Scientist: The target surface here is a mostly helical patch of a CARD domain-containing protein from Percomorphaceae, a large group of spiny-rayed fishes. Greasy side chains sit among arginines and glutamates, and an antibody Fv covers them with both its heavy chain (H:) and its light chain (L:).
Target sequence: MSRLLTVRSQFIERVSEPVLNKLLDKLLQQRVINDQEMESVRSQQSRADKARDVMDTVRRKGREARLLLIAALCEEDRCLSTELNLNEDRLGKSL
Starting design, VH and VL: VH: EVQLVESGGGLVQPGGSLRLSCAASGFDIDDYYMHWVRQAPGKGLEWVAYINPDFGEIYYADSVKGRFTISADTSKNTAYLQMNSLRAEDTAVYYCAREQPLDFYPGIAYWGQGTLVTVSS VL: DIQMTQSPSSLSASVGDRVTITCRASQSIGSFLAWYQQKPGKAPKLLIYSSTRLQSGVPSRFSGSRSGTDFTLTISSLQPEDFATYYCQQTLFDEHTFGQGTKVEIK

Computed backbone of the complex, before any changes:
């Protein structure tokens, strides 16, 4: 399975609500998600459920959507993306 | 050692069919994005299709959609390109290729030697 | 449909020259661009992925950069083995479009 699937539980547990809101804004702007999907995420009661809904929606939408989520996360939360091994390899190491 | 060996190329008349095979060794094809990329004689590279068996994801270039079918037989560790309704413009060397690990860093790092398909009356 | 436009289509250069090849995407692709080298009769070789990341085993004289939808491959000091055709490829959208190629020839 993809690296995004292997980090799903860590994303859900650790992403903050402010970062999640920024991710949602980027995903909507890039047309990765539509207004109905945005509203579905917003209707969730907890931060974890919102994170779960985002991840599972993006995972179902195909490769392009998954790449855009990863890129957005790397821009908005470098600490988390580093801990999840999502950053680029320009440091000369895998991680 | 990662190896990709294409076979099945040859001469075919317009409107005919061919099935290309890509035998993979050194890795399990169900874990990776596998591609077909073609190059007409004296021309540039043209992406044709990809498959990821784990995700069940398949995509085609517009130029081949509806005529070509990419598939994988994971028990034989082999990818296939079924080419139907062939046209002269499909004449090319066809490469089987594998992305580097994981889909977060797309890039085609491993290539076969290519198999020539010639579509001519 | 996304278009990838390389320039120049060919160039002549001498060993030791700094060579710059550009690739422009018709729409935003983020950093999702790869560069390949191809010599006659051979399969392509991946040089750069994610617009700036050097593939393992590729000499450090190769580098990639991005400014918006404009991407650049630079060879800082051209070597005899670098005379080849170079291709960019966008890797974001599912139809993984290549540029038309840039042939680098000996002057």
């Amino acid at each position: 399975m993809s690296r995004l699937l292997t980090v799903r539980s860590q994303f859900i547990e650790r992403v903050s609500e402010p970062v999640l809101n920024k991710l949602l804004d980027k995903l909507l702007q890039q047309r990765v998600i539509n207004d109905q999907e945005m509203e579905s995420v917003r209707s969730q009661q907890s931060r974890a459920d919102k994170a779960r809904d985002v991840m599972d929606t993006v995972r179902r939408k195909g490769r392009e959507a998954r790449l855009l989520l990863i890129a957005a996360l790397c821009e908005e939360d470098r600490c988390l993306s580093t801990e999840l091994n999502l950053n680029e390899d320009r440091l000369g190491k895998s991680l | 050692e990662v190896q990709l060996v294409e076979s099945g190329g040859g001469l075919v008349q317009p409107g005919g069919s061919l099935r290309l095979s890509c035998a993979a060794s050194g890795f399990d094809i169900d874990d990776y994005y596998m591609h077909w990329v073609r190059q007409a004689p004296g021309k540039g590279l043209e992406w044709v299709a990809y498959i990821n068996p784990d995700f069940g994801e398949i995509y085609y270039a517009d130029s081949v959609k509806g005529r070509f079918t990419i598939s994988a037989d994971t028990s034989k560790n082999t990818a296939y390109l079924q080419m139907n309704s062939l046209r002269a413009e499909d004449t090319a060397v066809y490469y089987c290729a594998r992305e580097q690990p994981l889909d977060f860093y797309p890039g085609i790092a491993y290539w076969g030697q290519g198999t020539l398909v010639t579509v001519s009356s | 449909d996304i278009q990838m436009t390389q320039s120049p289509s060919s160039l002549s250069a001498s060993v030791g020259d700094r060579v710059t090849i550009t690739c422009r995407a018709s729409q935003s692709i983020g950093s999702f661009l790869a560069w390949y080298q191809q010599k006659p009769g051979k399969a392509p070789k991946l040089l750069i992925y994610s617009s700036t990341r050097l593939q393992s085993g590729v000499p450090s004289r190769f580098s990639g950069s991005r400014s918006g939808t404009d991407f650049t491959l630079t060879i800082s000091s051209l070597q005899p083995e670098d005379f080849a055709t170079y291709y960019c490829q966008q890797t974001l959208f599912d139809e993984h479009t290549f540029g038309q190629g840039t042939k680098v020839e000996i002057k």
What holds the two together at the outset?

Colleague: On the heavy chain, H:Tyr33 and H:Glu57 reach target Arg66, H:Glu99 pairs with target Arg63, and H:Phe104 lies against target Arg3, Leu4 and Ile70. On the light chain, L:Phe32 and L:Leu92 cover target Leu67, while L:Arg53 pairs with target Glu88. L:Asp94 sits uncomfortably near target Glu64, since both are acidic. Numbers run sequentially along each chain, not by an antibody scheme. Every structure and ranking we discuss, and so any effect on binding, is a computer prediction and not a measurement. The starting design is the first incumbent.

Scientist: Take alanine in place of H:Phe55, in CDR-H2, with serine in place of L:Arg53, in CDR-L2. How does that mutant do?

Colleague: It ranks level with the incumbent, which stays. H:Phe55 had covered target Met1, Ser2 and Arg66, and L:Arg53 had its salt bridge to target Glu88; neither replacement keeps a lasting contact. The pose shifts, H:Phe104 reaches target Leu91, and the backbone of L:Asp94 hydrogen-bonds to target Glu64. Those gains may offset the losses.

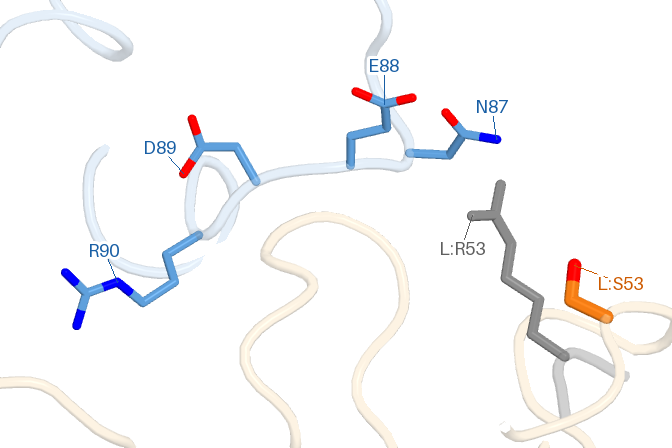
Serine in place of L:Arg53 (old side chain gray, new one orange), near target Asn87, Glu88, Asp89 and Arg90 in blue. The close-ups each come from a single predicted structure, whose polar contacts are dashed; some don't hold up in repeat predictions, and the text doesn't count them.

Scientist: Next, phenylalanine in place of H:Tyr50 in CDR-H2, leucine in place of both L:Ser31 and L:Phe32 in CDR-L1, and isoleucine in place of L:Phe93 in CDR-L3?

Colleague: This one underperforms the incumbent in silico and is dropped. Before, L:Phe32 covered target Leu67 and Ala71, L:Phe93 lay on target Glu64, H:Tyr50 only grazed target Arg63, and L:Ser31 touched nothing lasting. The mutant's placement is too uncertain to read new contacts, so the drop can't be pinned on any one mutation.

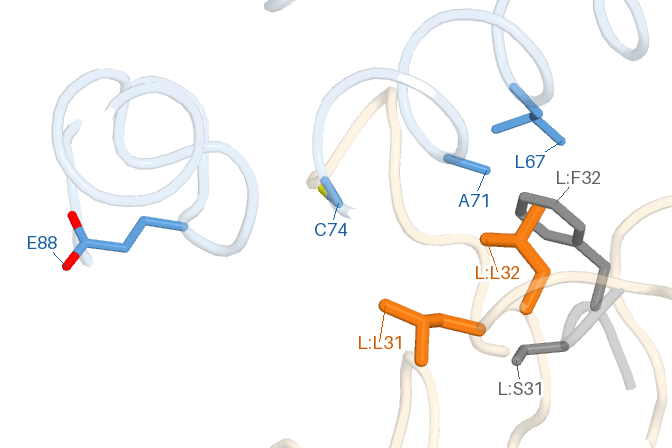
Leucine in place of L:Phe32 and of L:Ser31, with target Leu67, Ala71, Cys74 and Glu88.

Scientist: And isoleucine in place of L:Phe32 by itself?

Colleague: The modelled interface deteriorates, and the incumbent stays. Here the change is isolated. L:Phe32 covers target Leu67 and Ala71; the isoleucine only grazes Leu67, and the pose shifts. The likely cost is the weakened greasy contact with Leu67.

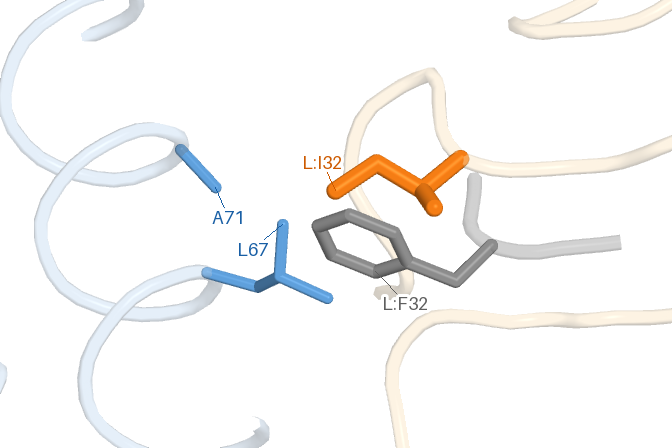
Isoleucine in place of L:Phe32, with target Leu67 and Ala71.

Scientist: What about arginine in place of both H:Tyr33 in CDR-H1 and H:Glu57 in CDR-H2, alanine in place of L:Phe32, and isoleucine in place of L:Leu92 in CDR-L3?

Colleague: It ranks far below the incumbent and is not kept. H:Tyr33 lies on target Arg63 and hydrogen-bonds to target Arg66, which H:Glu57 also grips through a salt bridge. L:Phe32 and L:Leu92 cover target Leu67. No trustworthy placement emerges for the mutant, but two new arginines facing target arginines probably repel them. The light-chain mutations may contribute too.

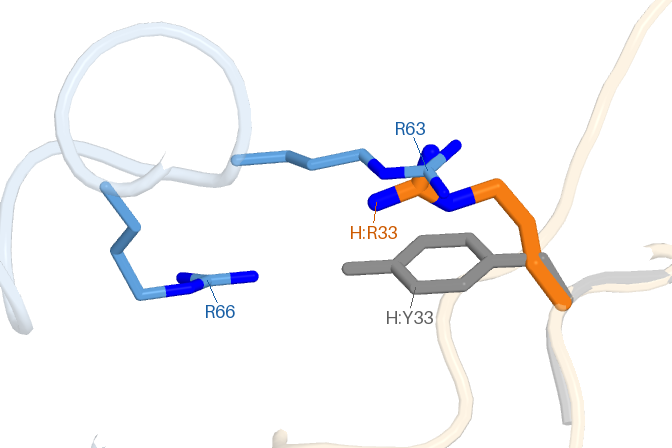
Arginine in place of H:Tyr33, laid onto the earlier design's pose, with target Arg63 and Arg66.

Scientist: Suppose arginine in place of H:Tyr33 comes instead with valine in place of H:Asp103 in CDR-H3, serine in place of L:Tyr49 in the framework, and lysine in place of L:Arg53?

Colleague: Again the mutant ranks far lower, and the incumbent stands. H:Asp103 had brushed target Ser2, Arg3, Arg63 and Leu67, L:Tyr49 had no lasting contact, and L:Arg53 had paired with target Glu88. The new pose is unclear. Placing positive charge at H:33 and removing negative charge at H:103 both look unhelpful beside so many arginines, though neither is isolated.

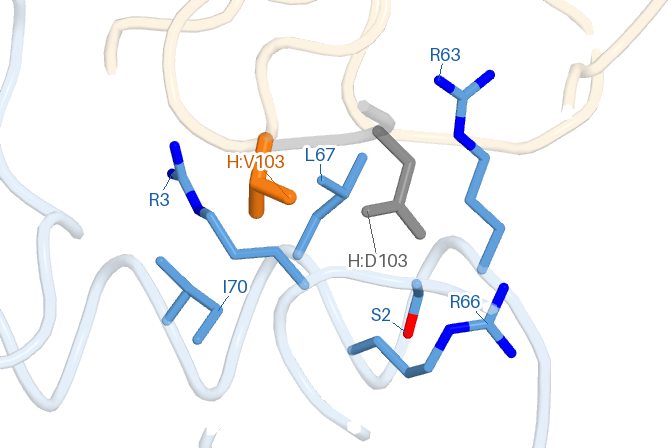
Valine in place of H:Asp103, laid onto the earlier design's pose, with target Ser2, Arg3, Arg63, Arg66, Leu67 and Ile70.

Scientist: Try glutamate in place of H:Leu102, in CDR-H3.

Colleague: That mutant ranks higher and becomes the incumbent. H:Leu102 merely grazed target Arg3, whereas H:Glu102 forms a salt bridge with it. Opposite charges meeting is the natural explanation, and this is a single mutation. H:Tyr105 also comes to rest on target Leu86.

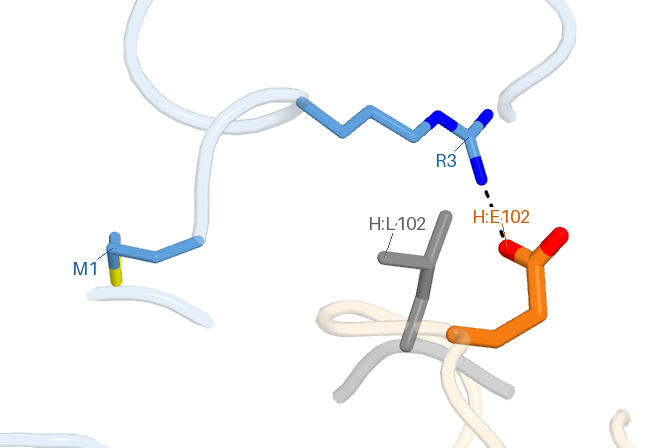
Glutamate in place of H:Leu102, with target Met1 and Arg3.

Scientist: From there, glutamate in place of H:Asp103 and asparagine in place of L:Asp94, in CDR-L3?

Colleague: The modelled interface improves again, and both mutations are carried forward. H:Asp103 only brushed its neighbors; H:Glu103 hydrogen-bonds to the backbone of target Arg3 and Leu4 and rests on Leu4. L:Asn94 keeps the backbone hydrogen bond to target Glu64 and adds one from its side chain. Losing a like charge beside Glu64 probably helps, but the two mutations aren't separated.

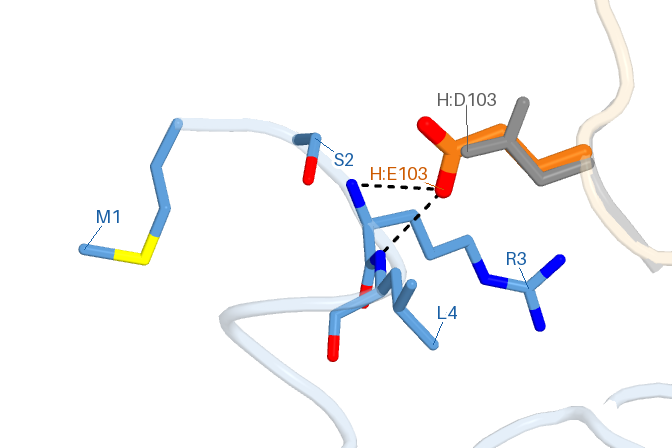
Glutamate in place of H:Asp103, with target Met1, Ser2, Arg3 and Leu4.

Scientist: Now serine in place of H:Tyr50, arginine in place of H:Pro106 in CDR-H3, alanine in place of L:Ser31, and valine in place of L:Thr52 in CDR-L2?

Colleague: It falls far below the incumbent, which is retained. H:Pro106 lies on target Arg63 and Leu67; H:Arg106 still does, but with its positive charge close to Arg63, a plausible source of trouble. H:Ser50 loses the light touch on Arg63. L:Ala31 stays against target Glu88, while L:Val52 moves from Glu88 to Arg90. H:Glu103 gains a salt bridge with target Arg66, yet H:Phe104 loses its contact with Arg3 and Val7.

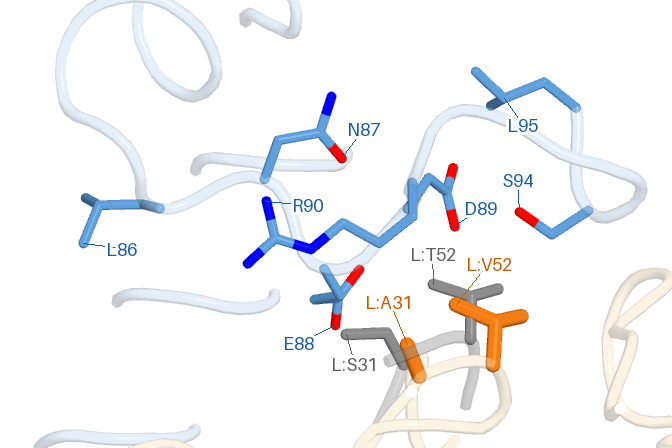
Valine in place of L:Thr52 and alanine in place of L:Ser31, with target Leu86, Asn87, Glu88, Asp89, Arg90, Ser94 and Leu95.

Scientist: Would aspartate in place of H:Glu57 matter, given that the charge is the same?

Colleague: It does: the mutant ranks lower, and H:Glu57 stays. Both residues form the salt bridge with target Arg66, so the listed contacts don't explain the drop. The shorter side chain may hold that bridge less comfortably.

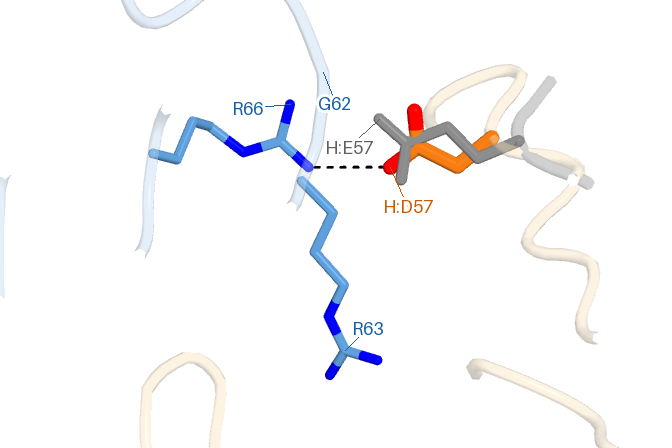
Aspartate in place of H:Glu57, with target Gly62, Arg63 and Arg66.

Scientist: How about threonine in place of H:Phe104, in CDR-H3, with glutamine in place of L:Leu92?

Colleague: The pair underperforms in silico, so the incumbent holds. H:Phe104 fills a greasy area made by target Leu4, Val7, Leu67, Ile70 and Leu86, beside Arg3; the threonine keeps only Arg3 and Ile70. L:Gln92 still covers target Leu67 and Leu68. H:Tyr105 also lets go of Leu86. The smaller residue at H:104 is the likelier culprit, though L:Gln92 can't be cleared.

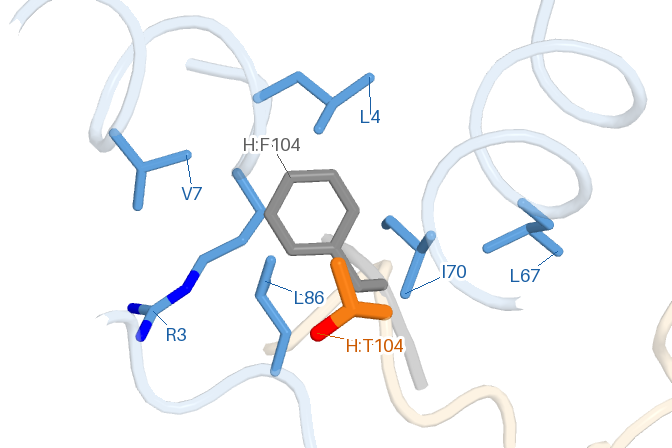
Threonine in place of H:Phe104, with target Arg3, Leu4, Val7, Leu67, Ile70 and Leu86.

Scientist: Then aspartate in place of H:Glu99 in CDR-H3, tyrosine in place of both L:Gly30 and L:Phe32 in CDR-L1, and valine in place of L:Thr91 in CDR-L3?

Colleague: This mutant outperforms the incumbent in silico and replaces it. H:Asp99 keeps the salt bridge with target Arg63. L:Gly30 touched nothing lasting, while L:Tyr30 lies on target Leu68, Ala71 and Glu75. L:Tyr32 still covers Leu67 and Ala71 and adds a hydrogen bond to the backbone of Leu67. L:Val91, like the threonine, only grazes Leu67. The added aromatic contact at L:30 is a reasonable explanation, not an isolated one.

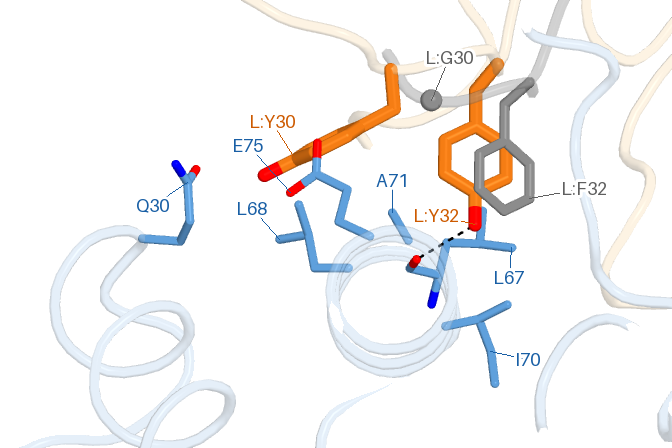
Tyrosine in place of L:Phe32 and of L:Gly30, with target Gln30, Leu67, Leu68, Ile70, Ala71 and Glu75.

Scientist: On that background, serine in place of L:Thr52?

Colleague: No real change in rank, so the incumbent remains. L:Thr52 just brushes target Asp89; the serine brushes Asp89 and Leu91. With so little contact either way, a neutral result is unsurprising.

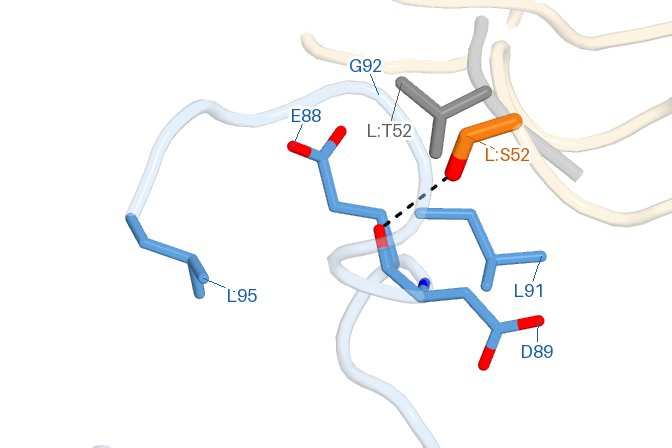
Serine in place of L:Thr52, with target Glu88, Asp89, Leu91, Gly92 and Leu95.

Scientist: And serine in place of L:Arg53 alone?

Colleague: Level once more, and not carried forward. In this incumbent L:Arg53 hydrogen-bonds to the backbone of target Asn87; the serine only skims Glu88. That contact seems to contribute little to predicted binding.

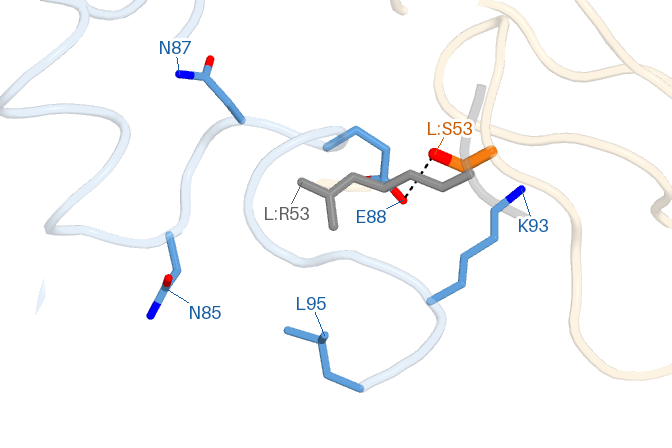
Serine in place of L:Arg53, with target Asn85, Asn87, Glu88, Lys93 and Leu95.

Scientist: Does aspartate in place of H:Glu57 fare differently now, alongside leucine in place of H:Ile108 in CDR-H3?

Colleague: No, the mutant ranks lower and is set aside. The salt bridge to target Arg66 survives, but contact with target Gly62 goes. Position H:108 has no lasting target contact before or after. H:Pro106 also leaves target Leu67. The shorter acid again looks like the weaker fit, although H:Leu108 could share the blame.

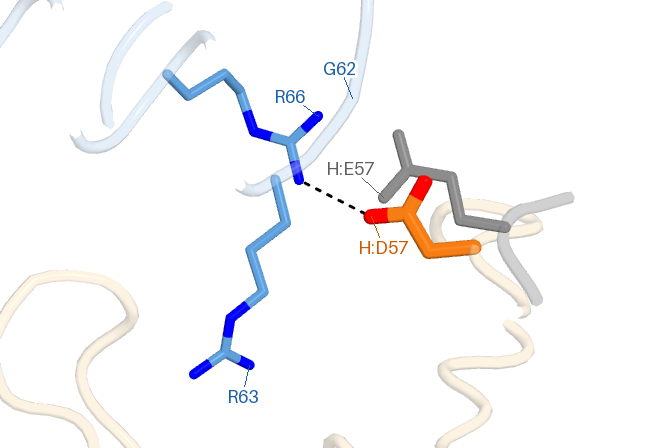
Aspartate in place of H:Glu57, in the later background, with target Gly62, Arg63 and Arg66.

Scientist: Consider asparagine in place of H:Tyr33, tyrosine in place of both H:Phe104 and L:Ser31, and valine in place of L:Tyr32.

Colleague: It ranks about even, and the incumbent stays. H:Asn33 gives up target Arg63 and Arg66, and the Arg63 salt bridge of H:Asp99 is lost. In return, H:Tyr104 hydrogen-bonds to target Arg3 and to the backbone of Asn85, while still covering Ile70 and Leu86. L:Tyr31 moves from Glu88 to Ala71 and Cys74, and L:Val32 keeps Leu67. The pose shifts, so gains and losses may simply cancel.

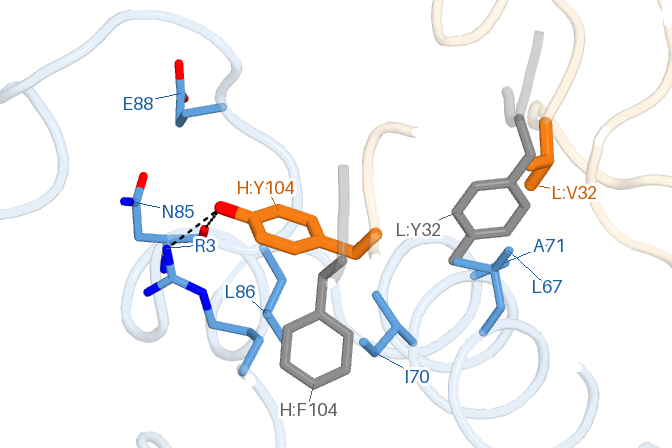
Tyrosine in place of H:Phe104 and valine in place of L:Tyr32, with target Arg3, Leu67, Ile70, Ala71, Asn85, Leu86 and Glu88.

Scientist: Valine in place of L:Ile29, with asparagine in place of L:Ser31, both in CDR-L1?

Colleague: The ranking is essentially unchanged, and neither mutation is kept. L:Asn31 preserves the serine's hydrogen bond and contact with target Glu88, as one polar residue replacing another might. L:29 has no lasting target contact in either version.

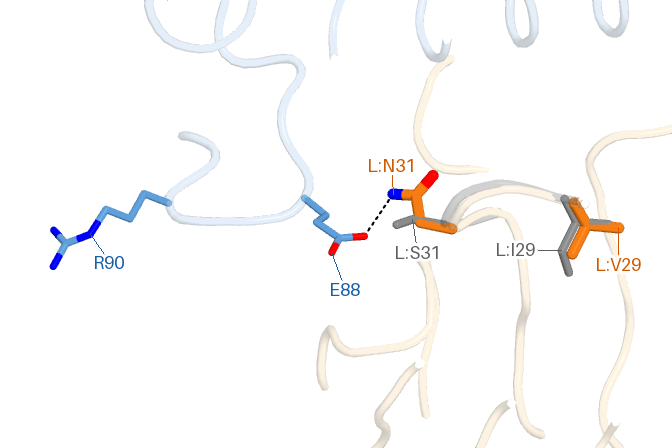
Asparagine in place of L:Ser31 and valine in place of L:Ile29, with target Glu88 and Arg90.

Scientist: What if aspartate replaces H:Glu103, glycine replaces L:Tyr30, serine replaces L:Arg53, and aspartate replaces L:Asn94?

Colleague: The modelled interface deteriorates badly, and the incumbent survives. H:Asp103 loses the salt bridge with target Arg66, L:Gly30 abandons Leu68, Ala71 and Glu75, and L:Asp94 returns a like charge to Glu64. H:Glu102 also loses its bridge to Arg3. L:Ser53 was neutral alone, so the other three, which restore starting residues, are likelier causes, in unknown shares.

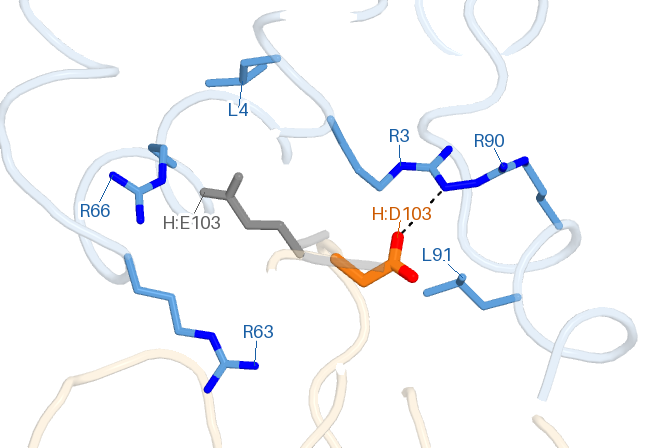
Aspartate in place of H:Glu103, with target Arg3, Leu4, Arg63, Arg66, Arg90 and Leu91.

Scientist: Finally for CDR-H3, isoleucine in place of H:Tyr105, together with asparagine in place of L:Ser31, glutamine in place of L:Tyr32, and serine in place of L:Arg53?

Colleague: That combination ranks higher and becomes the incumbent. H:Tyr105 hydrogen-bonded to the backbone of target Asn85; H:Ile105 instead lies against Asn87, Glu88 and Leu91. L:Gln32 keeps Leu67 but loses Ala71, and L:Asn31 and L:Ser53 only skim Glu88. The pose shifts: H:Asp99 loses its bridge to Arg63, while H:Glu57 gains a hydrogen bond to that residue's backbone. Greasy contact between H:Ile105 and Leu91 may help, but no mutation here is isolated.

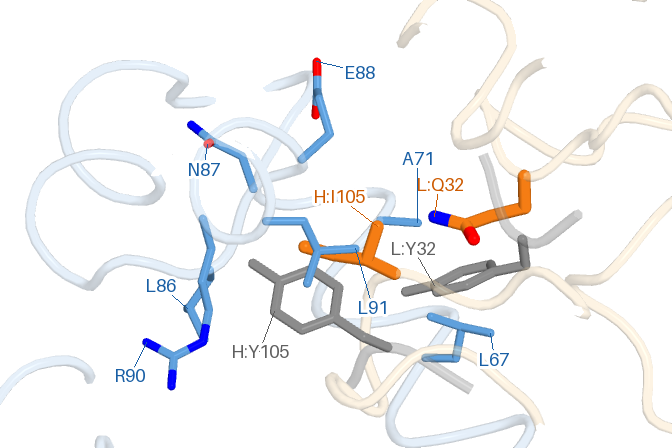
Isoleucine in place of H:Tyr105 and glutamine in place of L:Tyr32, with target Leu67, Ala71, Leu86, Asn87, Glu88, Arg90 and Leu91.

Scientist: So which design ends up on top?

Colleague: That last mutant is the best overall, ranking far above the starting design, with a confidently predicted interface.
Final design, VH and VL: VH: EVQLVESGGGLVQPGGSLRLSCAASGFDIDDYYMHWVRQAPGKGLEWVAYINPDFGEIYYADSVKGRFTISADTSKNTAYLQMNSLRAEDTAVYYCARDQPEEFIPGIAYWGQGTLVTVSS VL: DIQMTQSPSSLSASVGDRVTITCRASQSIYNQLAWYQQKPGKAPKLLIYSSTSLQSGVPSRFSGSRSGTDFTLTISSLQPEDFATYYCQQVLFNEHTFGQGTKVEIK

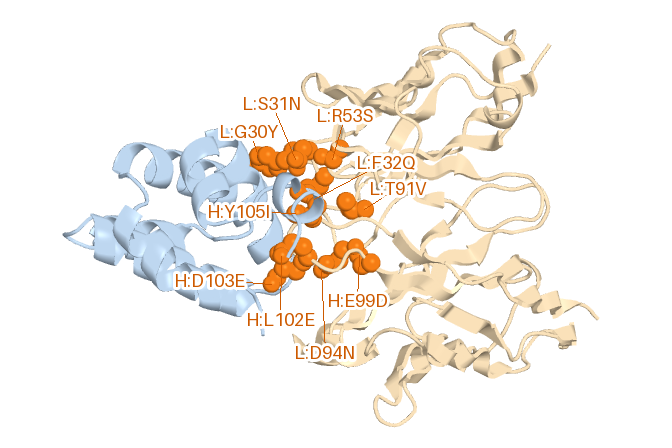
The whole final complex, target pale blue and binder pale orange, with side chains that differ from the start as orange spheres.

Scientist: What, then, does this target want from a binder?

Colleague: The predictions favor acids on the heavy chain facing the target's arginines. Glutamate at H:102 is the clearest gain, and in the final model it pairs with Arg3 and Arg90. Glutamate at H:57 is preferred to aspartate, and glutamate at H:103 looks favorable, though it was always tested in company. Arginine at H:33 or H:106 appears only in mutants that rank far lower, so added positive charge near Arg63 and Arg66 is best avoided.

At H:104, a large aromatic side chain suits the greasy area around Ile70 and Leu86: tyrosine holds level in a mixed mutant, while threonine appears in a worse one. H:105 seems to accept isoleucine against Leu91.

On the light chain, L:32 needs contact with Leu67 more than any particular ring, since glutamine serves in the best design while isoleucine alone does worse. Tyrosine at L:30 and a neutral asparagine at L:94, beside Glu64, both look favorable, but neither is proven singly. L:52 tolerates serine, and so does L:53, so those positions leave room for change.